Researcher: A methionine at the end of a helix, just before a glycine and phenylalanine in a loop, marks this site on a UBA domain-containing protein from Pentapetalae.

The target sequence is: MSRQTSPGSSGDPIADKYITSGLNRDAVPLAVANFGDNPTKVREFADHYTRLRDMGFSSNAVGEALLMFDNDTEKALAYLLNNSS

The starting minibinder is: SDEDDEDSAGDRRELRELKEELRRMKRFLREVKRNPDDAELRREFFRGLKELMKKVIKLQDRVRNRRIRRELARIKDEIIELAIELLEIEKKVQ

Modelled complex:
Amino acid sequence: MSRQTSPGSSGDPIADKYITSGLNRDAVPLAVANFGDNPTKVREFADHYTRLRDMGFSSNAVGEALLMFDNDTEKALAYLLNNSS
Amino acid sequence: SDEDDEDSAGDRRELRELKEELRRMKRFLREVKRNPDDAELRREFFRGLKELMKKVIKLQDRVRNRRIRRELARIKDEIIELAIELLEIEKKVQ
């Protein structure tokens, strides 16, 4: 059951660039909205996002926590564990 | 002492069990550190941490005794520290 998702079809050319390069499609729009077209910050955010998602936290919770704590993964993780239900 | 007039005996027993689980998780982390490339071991460890945190939060929500609540807060901090150590391990494996 592969889900067909077309890279580079978000409607935002900046976000499409990062998604096409392989970064997480749920993370990139959030990163671009908050950091702009900054490759270092967008990639760092997407990496942190993917790590926390792999730990089992929901997409919305991870995005919110990372933005709440300015991409500080440790503070975001602490928040997610403390508010996990 | 007014805060201690609740039925604390059962709560203290649960607190003791949570402390024992925390000690087991600390030992488990040493095994994860010996086998950092074992993804199933890392997932099992983190699953255990999440379950322990849920138990701590559940007890904290029911307990009125301030001393027990402070000890639960310390356990939460230690769980967070262990999770951060796992995050560092995963950074190295990636």

How do they meet?

Modeller: All structures and binding outcomes here come from computation, not measurement. The binder's second and third helices cover that methionine, Met55, and the target's hydrophobic Phe57, Leu77, Ala78 and Leu81. They also reach the target's polar Arg51, Glu74 and Asn82.

Researcher: Each candidate is made from and compared with the best design so far, the parent sequence. What does Met53→Phe/Ile84→Ser do?

Modeller: Predicted affinity falls sharply. In the parent sequence, Met53 rests on target Leu81 and Ile84 on target Glu74. The candidate cannot be placed reliably, so contacts cannot show whether the rigid ring or the small polar serine is responsible.

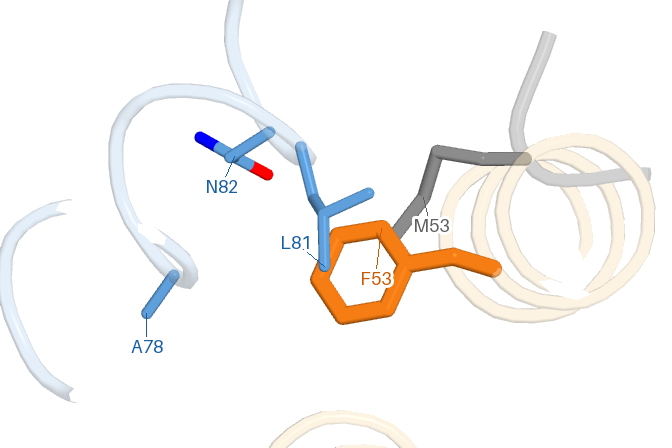
Met53→Phe is shown with the old side chain gray, the new one orange, and target Ala78, Leu81 and Asn82 blue. Here and below, any dashes link polar atoms that lie close in one sampled model; the text goes by what most predictions agree on, which may be fewer bonds.

Researcher: And Leu87→Phe/Gln94→Glu?

Modeller: It is inferior by the score. Phe87 keeps leucine's contacts with target Arg51 and Thr73 and adds Leu52 and Leu77, while Glu94 loses glutamine's faint touch on Arg51. The ring may fit less comfortably despite reaching further, but neither swap is isolated.

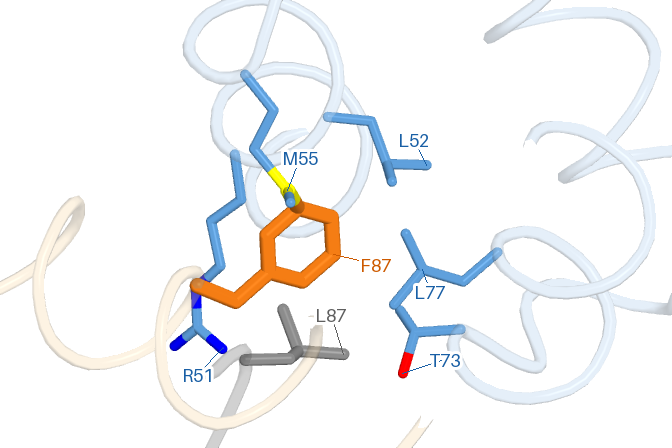
Leu87→Phe appears beside target Arg51, Leu52, Met55, Thr73 and Leu77.

Researcher: What about Lys50→Tyr/Gln94→Glu?

Modeller: The calculation disfavors it. Lys50 only grazes target Met55, Gly56 and Leu81, whereas tyrosine lies against target Phe57 and Ser84. Glu94 now forms a salt bridge with target Arg51, and binder Leu87 reaches target Leu77. These apparent gains leave the result unexplained.

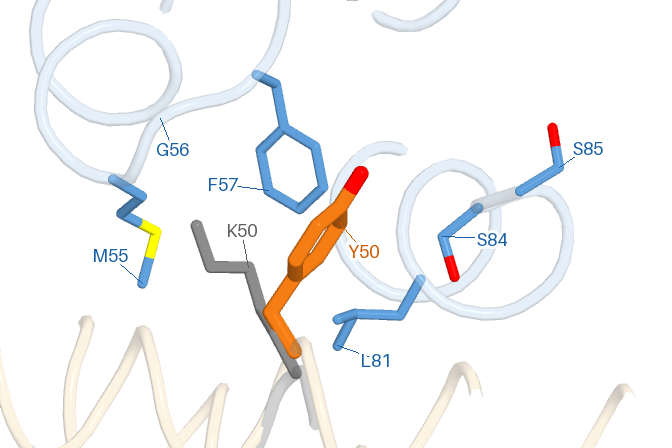
Lys50→Tyr is drawn with target Met55, Gly56, Phe57, Leu81, Ser84 and Ser85.

Researcher: How does Met53→Tyr/Lys91→Trp fare?

Modeller: It is predicted to destabilize the complex greatly. Bulky rings replace flexible chains that lie on target Leu81 and Arg51, respectively. Crowding is plausible, though no trustworthy arrangement emerges to confirm it.

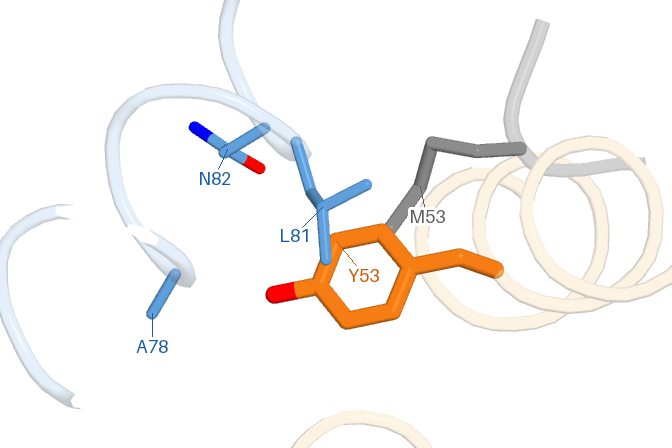
Met53→Tyr appears near target Ala78, Leu81 and Asn82.

Researcher: And Leu87→Gln/Glu88→Ala?

Modeller: This candidate is far inferior by the score, and its placement is uncertain. Alanine removes a negative charge near target Glu74, which should ease repulsion. Suspicion therefore falls on the polar glutamine, which replaces leucine against target Arg51 and Thr73.

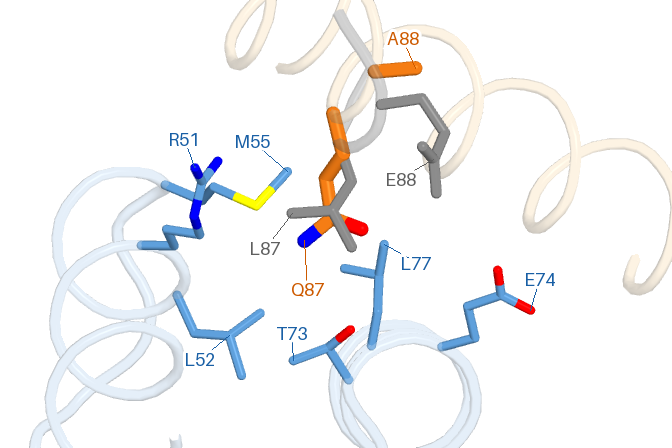
Leu87→Gln/Glu88→Ala is shown with target Arg51, Leu52, Met55, Thr73, Glu74 and Leu77.

Researcher: What happens with Leu87→Asn/Lys91→Gln?

Modeller: Predicted affinity falls. Gln91 still leans on target Arg51, but Asn87 merely brushes target Arg51, Met55, Thr73 and Leu77, and binder Leu86 loses its hold on Met55. Looser hydrophobic packing is the likely cost.

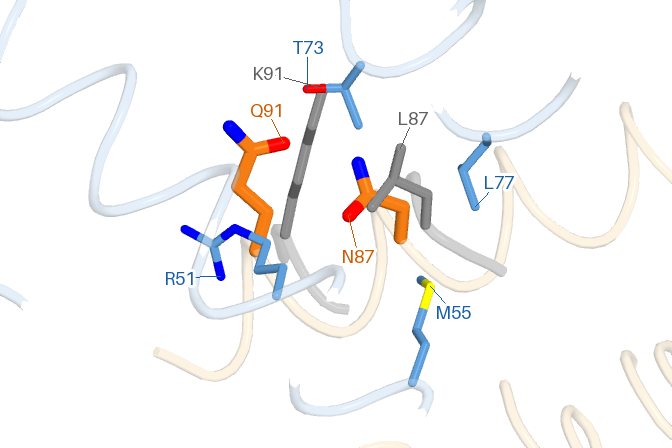
Leu87→Asn/Lys91→Gln appears with target Arg51, Met55, Thr73 and Leu77.

Researcher: And Lys76→His/Ile80→Val?

Modeller: The pair is disfavored by the calculation. Valine keeps isoleucine's contact with target Ala78, but histidine loses lysine's hydrogen bond to target Asn82. Its shorter reach may account for the decline.

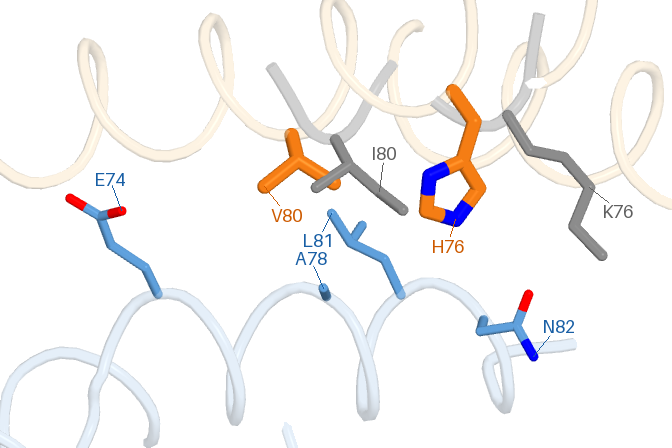
Lys76→His/Ile80→Val is drawn beside target Glu74, Ala78, Leu81 and Asn82.

Researcher: What does Ala83→Tyr/Gln94→Ile give?

Modeller: A steep fall in predicted affinity, with no dependable bound structure. Ala83 sits directly against target Leu77, while Gln94 hardly meets target Arg51. That suggests tyrosine lacks room where a methyl group fits.

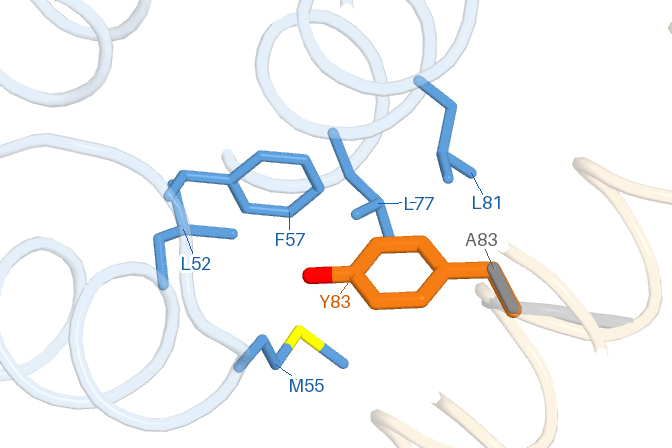
Ala83→Tyr is laid onto the earlier design's pose, with target Leu52, Met55, Phe57, Leu77 and Leu81.

Researcher: How about Phe46→Val/Met53→Asp?

Modeller: It is predicted to destabilize the complex. Valine retains target Met55 and Phe57 but gives up Leu77 and Leu81, and Asp53 puts a charge by Leu81 while scarcely touching it. Binder Glu90 also approaches the like-charged target Asp54, although binder Glu88 is no longer near target Glu74. Several effects could contribute.

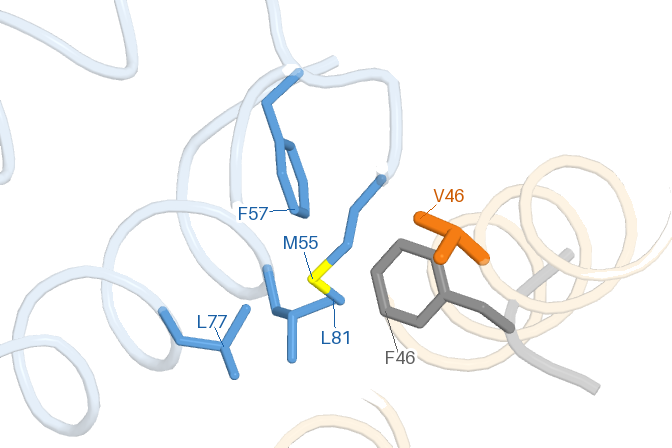
Phe46→Val appears with target Met55, Phe57, Leu77 and Leu81.

Researcher: And Ile80→Val/Leu86→Glu?

Modeller: Predicted affinity is essentially unchanged, so the starting design remains the parent sequence. Val80 touches target Leu81 as well as Ala78, Glu86 lets go of target Met55, and binder Phe46 loses Leu81. Either both swaps are tolerated or their effects cancel.

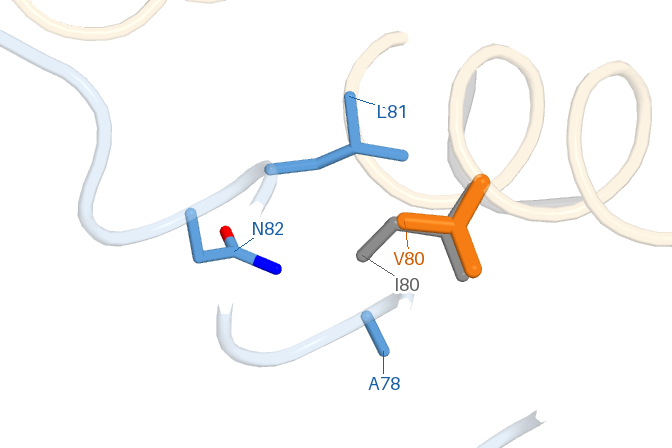
Ile80→Val is shown near target Ala78, Leu81 and Asn82.

Researcher: What about Phe46→Ala/Lys91→Ala?

Modeller: It is superior by the score and becomes the parent sequence. Ala46 keeps only target Met55 among the ring's partners, and Ala91 largely releases target Arg51. However, binder Lys50 gains a hydrogen bond to the backbone of target Gly56, and binder Leu87 settles onto target Leu77. Trimming bulk may let the helices seat better, though neither swap can take the credit alone.

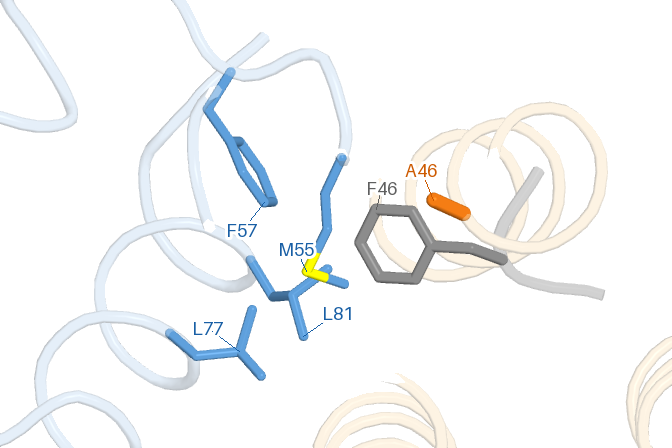
Phe46→Ala is drawn with target Met55, Phe57, Leu77 and Leu81.

Researcher: How does Ile57→Tyr/Ile84→Thr compare?

Modeller: The calculation strongly disfavors it. Tyr57 stays against target Asn82 and adds hydrogen bonds to its side chain and backbone, but binder Lys76 loses its own bond there. Thr84 still meets target Glu74. Perhaps the new bonds cannot repay the lost one and threonine's smaller hydrophobic surface.

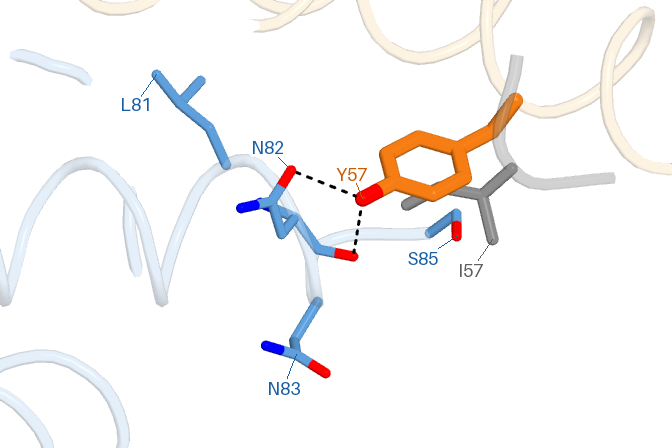
Ile57→Tyr appears beside target Leu81, Asn82, Asn83 and Ser85.

Researcher: And Arg43→Lys/Lys50→Arg?

Modeller: Predicted affinity rises, and both swaps are carried forward. Position 43 only skims target Asp54 either way. In the parent sequence, Lys50 hydrogen-bonds to the backbones of target Met55 and Gly56 and rests on Phe57. Arginine keeps the Met55 bond and lies against both Gly56 and Phe57. Its flat guanidinium group may cover this loop better, although the swap is not isolated.

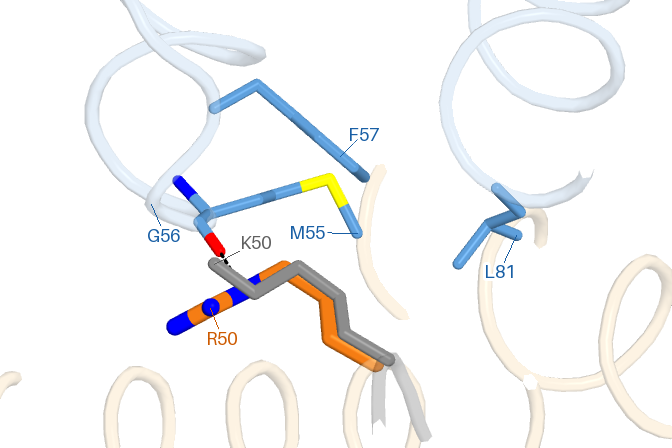
Lys50→Arg is shown with target Met55, Gly56, Phe57 and Leu81.

Researcher: What does Leu87→Asn/Glu90→Asn do?

Modeller: That candidate is inferior by the score. Leu87 by now nestles among target Arg51, Met55, Thr73 and Leu77, with a backbone hydrogen bond to Arg51. Asn87 bonds to Arg51 and touches Met55 but abandons the others, while position 90 stays on Arg51. A polar bond seems a poor substitute for leucine's packing.

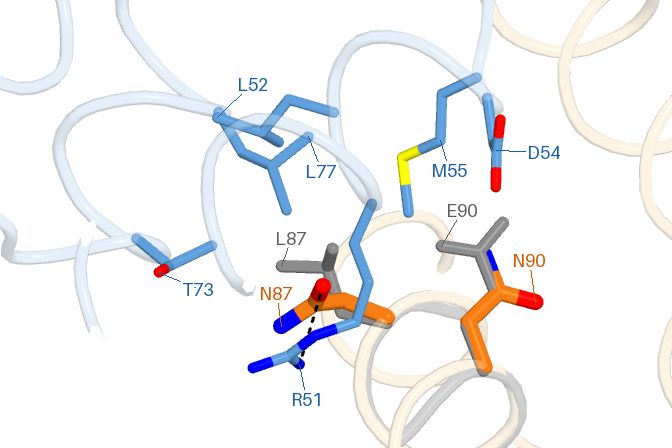
Leu87→Asn/Glu90→Asn appears with target Arg51, Leu52, Asp54, Met55, Thr73 and Leu77.

Researcher: And Ala83→Trp/Gln94→Lys?

Modeller: Severe destabilization is predicted, and the binder finds no convincing position. Gln94 has only a glancing contact with target Asp47, so the likelier cause is again a large ring replacing alanine against target Leu77.

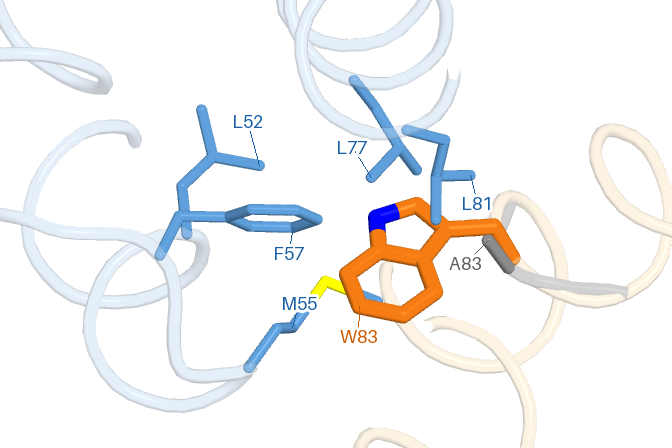
Ala83→Trp is laid onto the earlier design's pose, with target Leu52, Met55, Phe57, Leu77 and Leu81.

Researcher: What about Leu87→Thr/Glu90→Asn?

Modeller: Predicted affinity falls a long way. Thr87 holds only target Met55, and Asn90 slips from target Arg51 into marginal contacts. Binder Glu88 no longer sits near target Glu74, but that relief apparently cannot offset the packing lost with a short, polar side chain at 87.

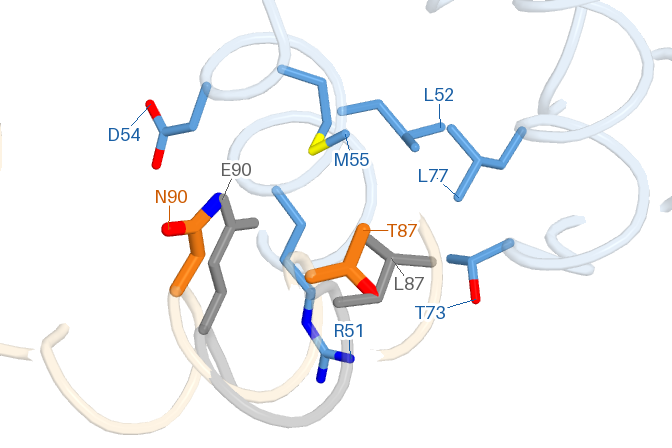
Leu87→Thr/Glu90→Asn is drawn with target Arg51, Leu52, Asp54, Met55, Thr73 and Leu77.

Researcher: And Glu88→Arg/Glu90→Met?

Modeller: This pair is predicted to stabilize the complex and is kept. Arg88 turns a like-charge encounter with target Glu74 into a salt bridge. Met90 retains glutamate's contact with target Arg51 and extends over Asp54 and Met55. Both charge matching and added nonpolar surface plausibly help, in unknown shares.

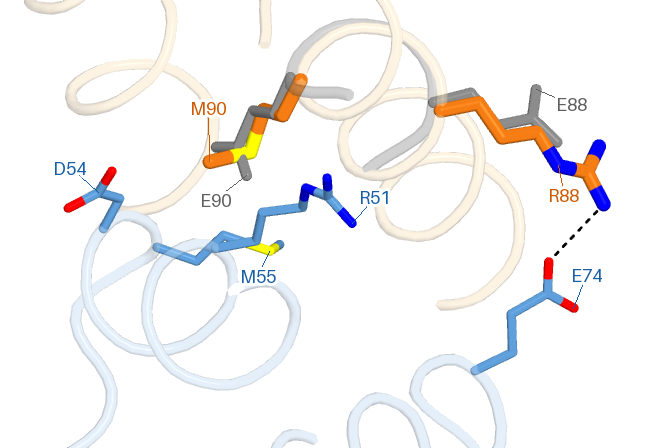
Glu88→Arg/Glu90→Met appears beside target Arg51, Asp54, Met55 and Glu74.

Researcher: Which design is best overall?

Modeller: The one carrying Arg43→Lys/Phe46→Ala/Lys50→Arg/Glu88→Arg/Glu90→Met/Lys91→Ala, which is far superior to the start by the score.

Its sequence is: SDEDDEDSAGDRRELRELKEELRRMKRFLREVKRNPDDAELRKEFARGLRELMKKVIKLQDRVRNRRIRRELARIKDEIIELAIELLRIMAKVQ

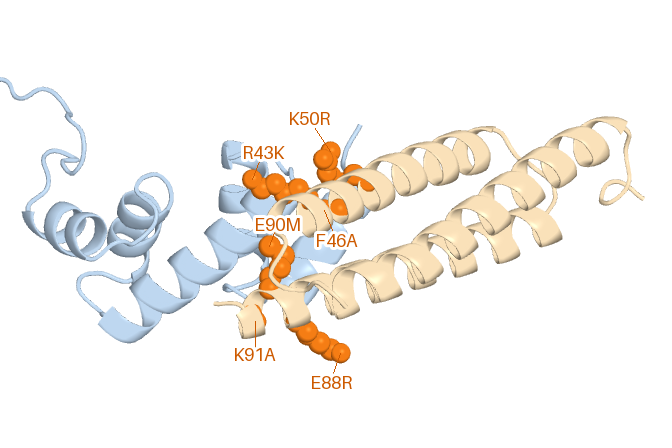
The final complex shows the target in pale blue, the binder in pale orange, and side chains that differ from the start as orange spheres.

Researcher: What does this target want from a binder?

Modeller: The predictions favor a snug, aliphatic centre: Leu87 over target Met55, Thr73 and Leu77, a small Ala83 against Leu77, Met53 on target Leu81, and Ile80 on target Ala78. Ile84 and Ile57 lie against target Glu74 and Asn82, respectively. Alanines at 46 and 91 are favored together, while positions 80 and 86 seem more forgiving.

Around that centre, they favor Arg50 bonding to the backbone of target Met55, Lys76 reaching target Asn82, a positive Arg88 opposite target Glu74, and a neutral Met90 beside target Asp54.

They disfavor candidates with aromatic rings at 50, 53, 57, 83 or 87, or polar side chains at 84 or 87, sometimes despite added contacts. Because the swaps come in pairs, each single-position preference remains an inference.